# Fitting a minibinder to an Alteromonadales lipoprotein

The starting design, a 94-residue minibinder, lays its strands against the helices of an Alteromonadales lipoprotein. Binder Met9, Phe73 and Phe86 cover a largely hydrophobic patch including target Phe121, Tyr122, Val126 and Leu146. Around it, binder Arg7, Lys13, Arg23, Asp27 and Arg46 form salt bridges. Every structure and binding effect here is computed, not measured.

Target sequence: MKHLTIVVLTVTLFGCASGQLDLYNAEGKKVGECTAGYDWHPYGVKDSVDWLLNWCAQQAIAQGMEVARVSEPAILQKDYSYPKPTAADYWTKKSSKAAFHANIITETEYGYILADIENQFYLRNVDAQKQLEQGEISEQDYRQLLEESALIFYGD

Starting binder: MKKRRRRVMVAAKIDADGNETVRYSRDLDPELEAKAEAAVAKVYERIKDRGKNVRFPAIMYVDDDDLDENPIFAMQDEDTGSITFFFAQREDID

Computed backbone of the complex, before any changes:
């Protein structure tokens, strides 16, 4: 019968990607999962997902967990390196986009760069929030850290 | 009179009981605040069903066209079940 409206909505999400790795403790019990996903990402989205899954898995492995063997084992074996920017010490969203469209970096490198700087953005903000919650900084200092974090990430 | 687009950071936390705390990197006008709160609600609806199966580490959710230049990054604290979001919103453009 009919679900034509549902099909149209599915098509509008065509550009998304996601992935998951299951995490197990030393006794073989599932204790968590690494997940990454994008609702929309114009270029390198699968590369960005792989980068995040690998980062998460490496954190879990360092804590003594194991990643499910039925997952994409190639994710842990890929070379995630990417070039450094020429004119600055670090990539931003603005500079990486410009470099990609200028063909200075590949789509795969762009995906890795975006995932890395997005992850750094998140980690800085989480750390700032923990400092605020622990009473180590003021609300005004927290606001300043968030603005600085956005400047570092976006490159405006 | 001409306004330049600039970003304000939105930090939201929703605990296991549904209590919401939203902080901004600066004061917002009501229209931008409403847009930010709508974005928080949209992200929460996308990830609340996944919260019980999600452990550290990162969860990446990139939302619709209004936020495609300003990705939303969310994670659930495995100890408390709280969900924390960070993203930026652009101000109006002239």

All mutations are in the binder, and the starting design is the first running best.

## Trial 1

Problem: Do glycine in place of Ser25 and isoleucine in place of Arg26 compromise recognition of the target?

Solution: Yes, predicted recognition is compromised. Gly25 trades packing against target Glu147 for a backbone hydrogen bond to Arg143, and Ile26 reaches target Leu146. However, the binder shifts and its Arg23 loses its salt bridge and packing, which may outweigh those gains.

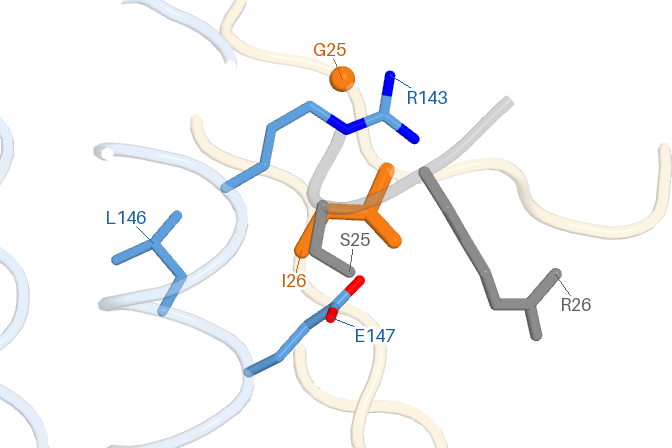
Gly25 and Ile26 near target Arg143, Leu146 and Glu147, with old side chains gray, new ones orange and target residues blue. Only one of the repeated predictions is pictured each time, with dashes for its possible hydrogen bonds; only those that persist from model to model count as bonds in the text.

## Trial 2

Problem: Compared with the running best, does glutamate in place of both Arg7 and Val62 improve binding?

Solution: No, predicted binding is on a par. Arg7 lay against target Tyr154 and paired with Asp156, whereas Glu7 brings a like charge to that aspartate. Binder Arg90 picks up the bridge, perhaps compensating. Glu62 makes no lasting contact.

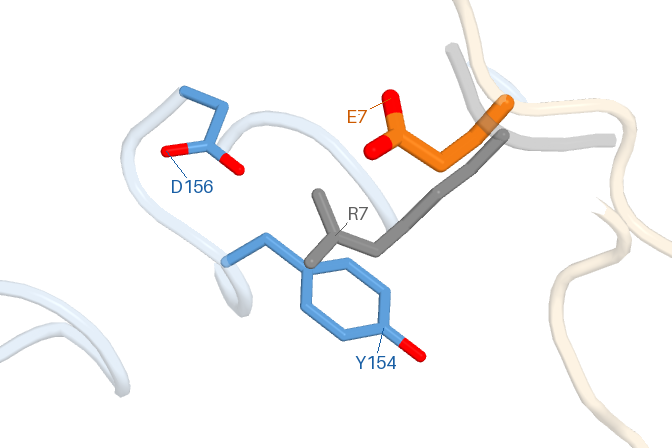
Glutamate in place of Arg7, with target Tyr154 and Asp156.

## Trial 3

Problem: Is binding better with valine in place of Ala58 and leucine in place of Glu69, or not?

Solution: Not better; essentially unchanged in the prediction. Val58 only grazes target Thr35. Leu69 loses a backbone hydrogen bond to target Lys93, apparently at little cost.

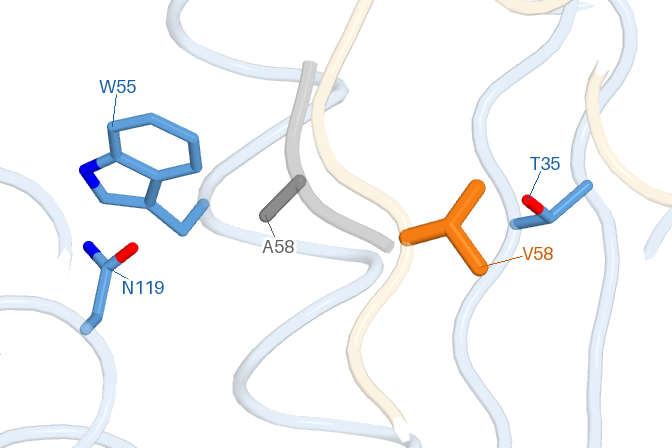
Valine in place of Ala58, with target Thr35, Trp55 and Asn119.

## Trial 4

Problem: Is a variant with isoleucine in place of Arg23, histidine in place of Arg46, aspartate in place of Ile59 and leucine in place of Met75 worse at binding than the running best?

Solution: Yes, it is predicted to be far worse, with no reliable placement on the target. The arginines had paired with target Glu139 and Asp39, and Met75 had covered target Tyr122. No single mutation can be blamed.

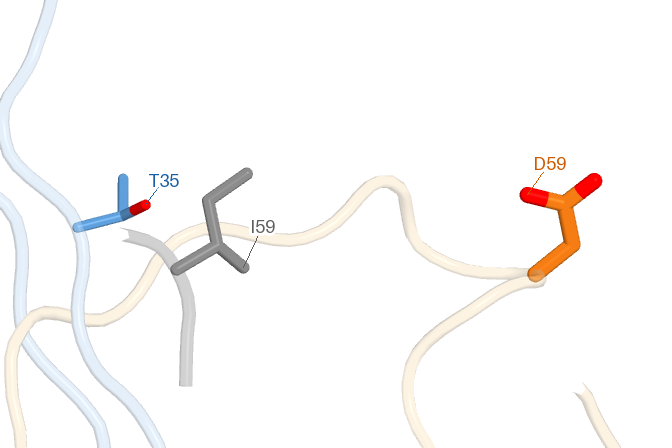
Aspartate in place of Ile59 near target Thr35, with the variant overlaid on the earlier pose.

## Trial 5

Problem: Do phenylalanine in place of Arg7 and isoleucine in place of Val62 compromise recognition?

Solution: Yes, modelled recognition suffers. Phe7 holds neither target Tyr154 nor Asp156, and Ile62 stays peripheral. This time no other arginine takes over the bridge, which may explain the decline.

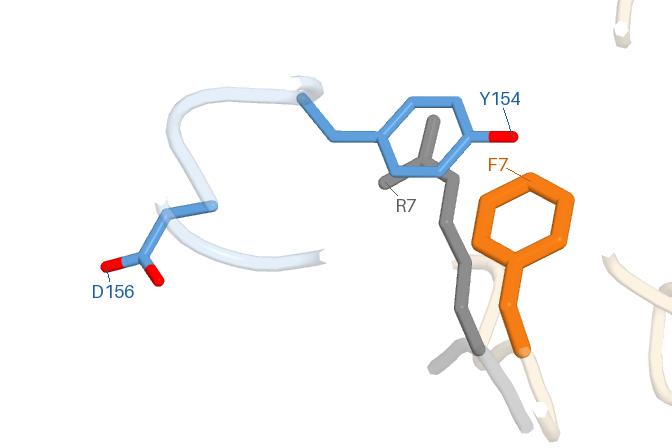
Phenylalanine in place of Arg7, with target Tyr154 and Asp156.

## Trial 6

Problem: Do phenylalanine in place of Lys13 and glutamine in place of Glu69 improve on the running best?

Solution: No, computed binding is about level. Gln69 keeps the backbone bond to target Lys93. Phe13 gives up the salt bridge to target Glu133, suggesting that this pair is dispensable here.

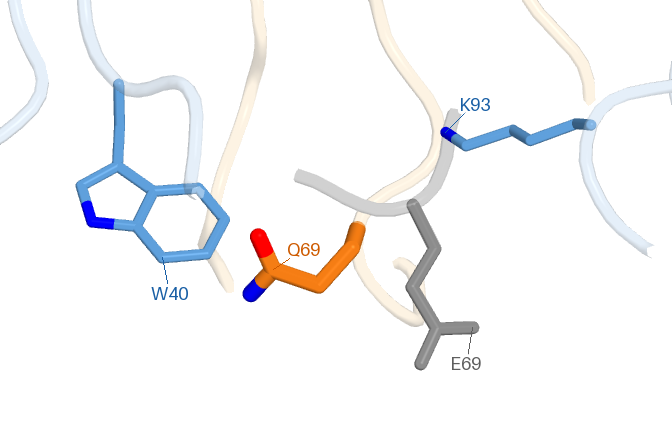
Glutamine in place of Glu69, with target Trp40 and Lys93.

## Trial 7

Problem: Is binding better with tyrosine in place of Arg7 and aspartate in place of Tyr24, or not?

Solution: It is predicted to be worse. Tyr7 rests on target Ala150, Leu151 and Tyr154, and binder Arg5 takes over the bridge to target Asp156. But Asp24 loses the backbone bond to target Arg143, and the shifted binder again loses its Arg23 contacts, a plausible cost.

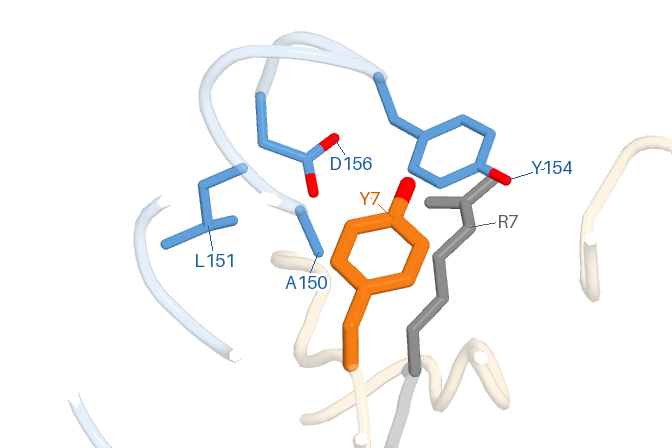
Tyrosine in place of Arg7, with target Ala150, Leu151, Tyr154 and Asp156.

## Trial 8

Problem: Is a variant with valine in place of Tyr24, phenylalanine in place of Arg46, asparagine in place of Asp63 and leucine in place of Glu69 worse than the running best?

Solution: Yes, far worse by prediction. Backbone bonds to target Arg143 and Lys93 vanish along with the bridge to target Asp39, while Asn63 only skims the surface. Leu69 was tolerated earlier, so the other mutations or the combination probably matter more.

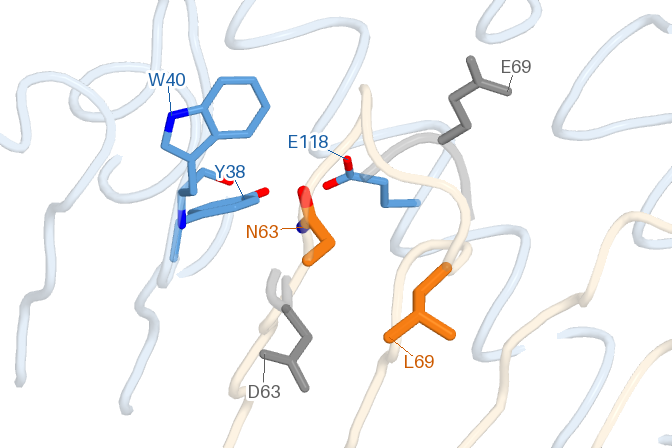
Asn63 and Leu69 with target Tyr38, Trp40 and Glu118, the old binder overlaid on the new pose.

## Trial 9

Problem: Do tryptophan in place of Arg7 and tyrosine in place of Phe73 compromise recognition?

Solution: Yes, the prediction is for poorer recognition. Tyr73 stays on target Tyr122 and adds a hydrogen bond to Glu118. Trp7 covers target Ala150 and Tyr154 but cannot form a salt bridge with Asp156, so extra packing may be a poor substitute for charge.

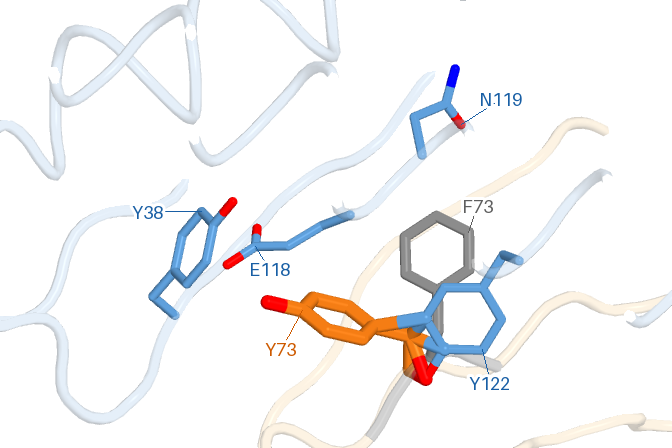
Tyrosine in place of Phe73, with target Tyr38, Glu118, Asn119 and Tyr122.

## Trial 10

Problem: Do isoleucine in place of Arg7, asparagine in place of Asp27, glutamine in place of Glu69 and leucine in place of Phe86 improve binding?

Solution: No, predicted binding falls steeply, and no trustworthy pose emerges. The variant lacks the charges that paired with target Asp156 and Arg143, and the ring that spanned target Tyr122, Asn125, Val126 and Gln129. Their separate costs are unknown.

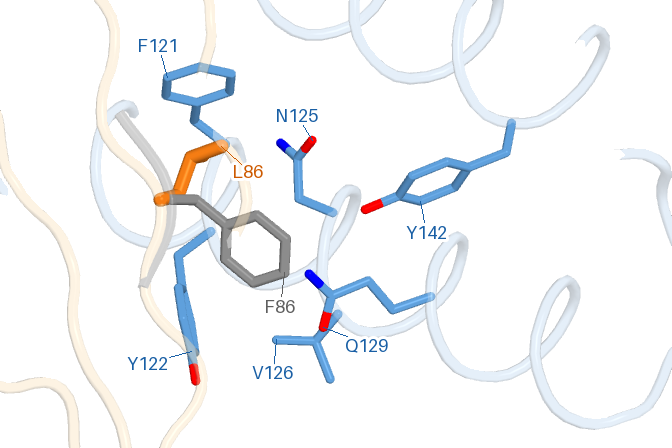
Leucine in place of Phe86, with target Tyr122, Asn125, Val126 and Gln129.

## Trial 11

Problem: Is binding better with methionine in place of Arg7 and valine in place of Arg46, or not?

Solution: Worse, according to the model. Met7 preserves packing against target Tyr154, but neither neutral side chain keeps its salt bridge. Leaving both target Asp156 and Asp39 without these partners probably hurts.

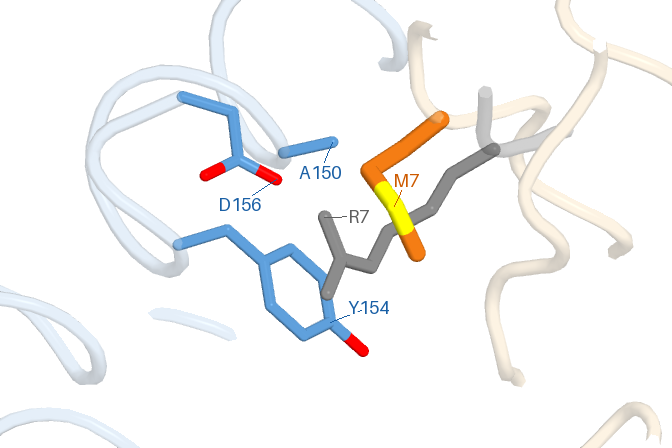
Methionine in place of Arg7, with target Ala150, Tyr154 and Asp156.

## Trial 12

Problem: Is a variant with arginine in place of Ala58 and proline in place of Ile59 worse than the running best?

Solution: No, it is predicted to be better and becomes the running best. Neither new residue holds a steady contact, so direct interactions do not explain the gain. Proline may stiffen the loop. The binder shifts, and its Arg50 replaces Arg46 as partner to target Asp39.

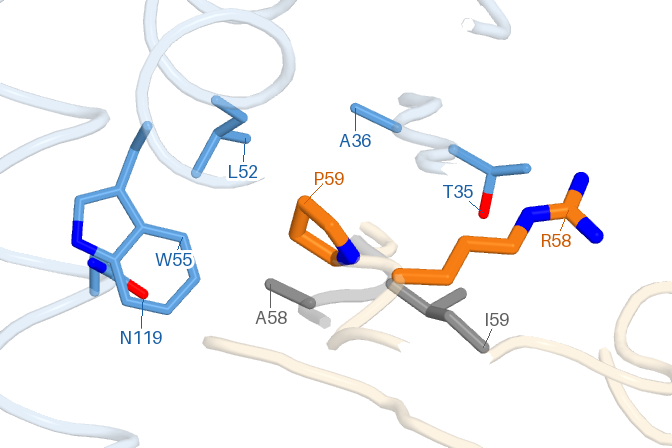
Arg58 and Pro59 with target Thr35, Leu52, Trp55 and Asn119.

## Trial 13

Problem: Do arginine in place of Lys13, serine in place of Asp27, threonine in place of Asp63 and tyrosine in place of Glu69 compromise recognition?

Solution: Yes, severely, in the prediction. Arg13 keeps the bridge to target Glu133, Thr63 makes only glancing contact, and Tyr69 settles against target Tyr38 and Lys93. Ser27 loses the bridge to target Arg143, a possible cause, though the pose also moves.

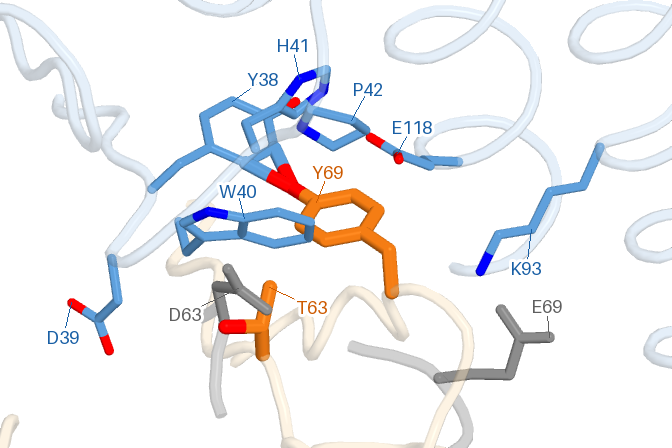
Tyr69 and Thr63 with target Tyr38, Asp39, Trp40 and Lys93, the old binder overlaid on the new pose.

## Trial 14

Problem: Do proline in place of Lys13 and glutamate in place of Ile72 improve on the running best?

Solution: No, expected binding drops sharply, and the model cannot dock the variant with confidence. Ile72 sat against target Phe121, Phe153 and Tyr154, where a charge would be costly to bury. Since Lys13's bridge was expendable earlier, any harm from Pro13 more likely comes from disrupting its strand.

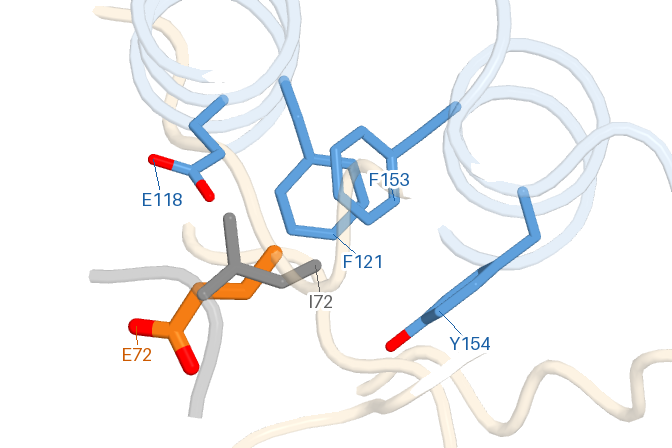
Glutamate in place of Ile72 near target Phe121, Phe153 and Tyr154, with the variant overlaid on the earlier pose.

## Trial 15

Problem: Is binding better with leucine in place of both Ala11 and Ala12, glutamate in place of Arg46 and valine in place of Pro59, or not?

Solution: It is computed to be much worse. Leu11 reaches target Gln129, Val59 meets target Tyr38 and Leu52, and Leu12 makes no lasting contact. Glu46 sits near the like charge of target Asp39. Repulsion, added bulk or the lost proline could each contribute.

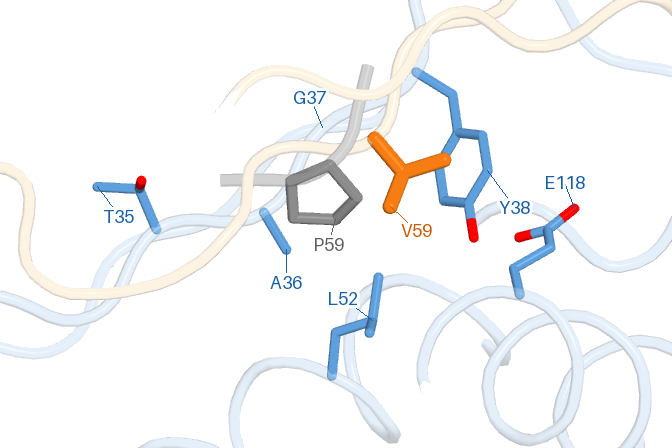
Valine in place of Pro59, with target Tyr38, Leu52 and Glu118.

## Trial 16

Problem: Is a variant with serine in place of Ala11, glutamate in place of Pro71, tyrosine in place of Met75 and methionine in place of Gln89 worse than the running best?

Solution: No, it is predicted to be better, and all four mutations carry forward. Where alanine only brushed target Tyr142, Ser11 hydrogen-bonds to it. Glu71 gains a bridge to target Lys93, Tyr75 maintains packing on target Tyr122, and Met89 has no steady partner. The new polar pairs plausibly help, though neither is tested alone.

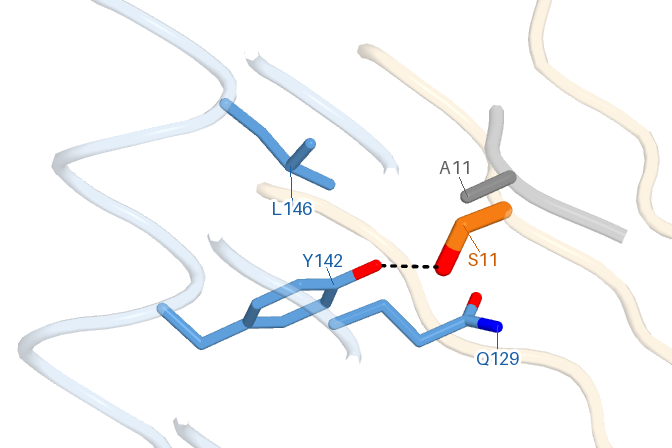
Serine in place of Ala11, with target Gln129, Tyr142 and Leu146.

## Trial 17

Problem: Do lysine in place of Arg46 and proline in place of Arg55 compromise recognition?

Solution: No, predicted recognition improves, and both mutations are kept. Lys46 drops the bridge to target Asp39 that Arg46 had regained, and Pro55 hardly meets the target. The benefit may be indirect: as the pose shifts, binder Pro59, Tyr61 and Glu69 engage target Glu118, Asp39 and Lys93, respectively.

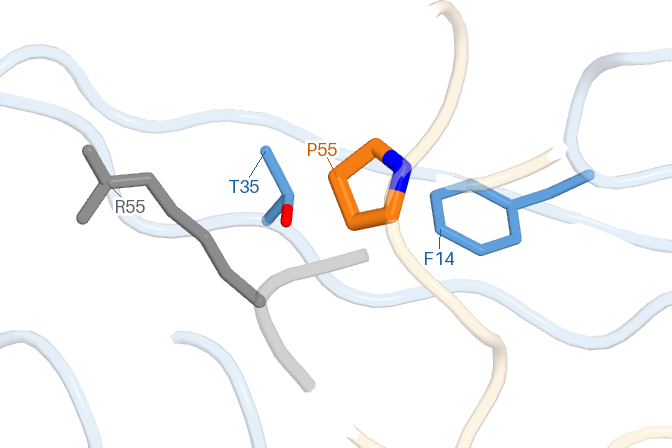
Proline in place of Arg55 with target Phe14 and Thr35, the old binder overlaid on the new pose.

## What this target wants

The best design overall combines the mutations of trials 12, 16 and 17. It is predicted to bind far better than the start, with a confidently modelled interface.

Final binder: MKKRRRRVMVSAKIDADGNETVRYSRDLDPELEAKAEAAVAKVYEKIKDRGKNVPFPRPMYVDDDDLDENEIFAYQDEDTGSITFFFAMREDID

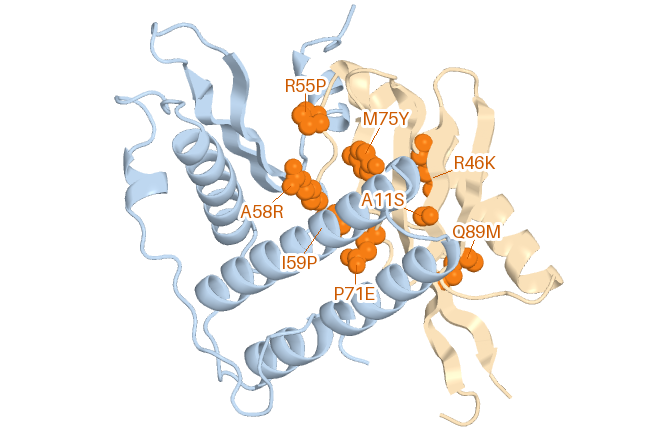
The final complex, with the target pale blue, the binder pale orange and mutated side chains as orange spheres.

The predictions favor a hydrophobic and aromatic center, with binder Met9, Phe73, Tyr75 and Phe86 covering target Phe121, Tyr122, Val126, Leu146 and Phe153. Around it they favor complementary charges: binder Arg7 for target Asp156, Arg23 for Glu139, Asp27 for Arg143, and Glu69 and Glu71 for Lys93. A small polar residue at binder position 11 suits target Tyr142. Prolines at binder positions 55 and 59 accompany the gains, as does Arg58, which ends up hydrogen-bonded to target Asn119.

The predictions argue against hydrophobic replacements for binder Arg7, charge at position 72, proline at 13, acid at 46, and changes that dislodge Arg23 or Tyr24. Because every trial combines mutations, these preferences remain inferences.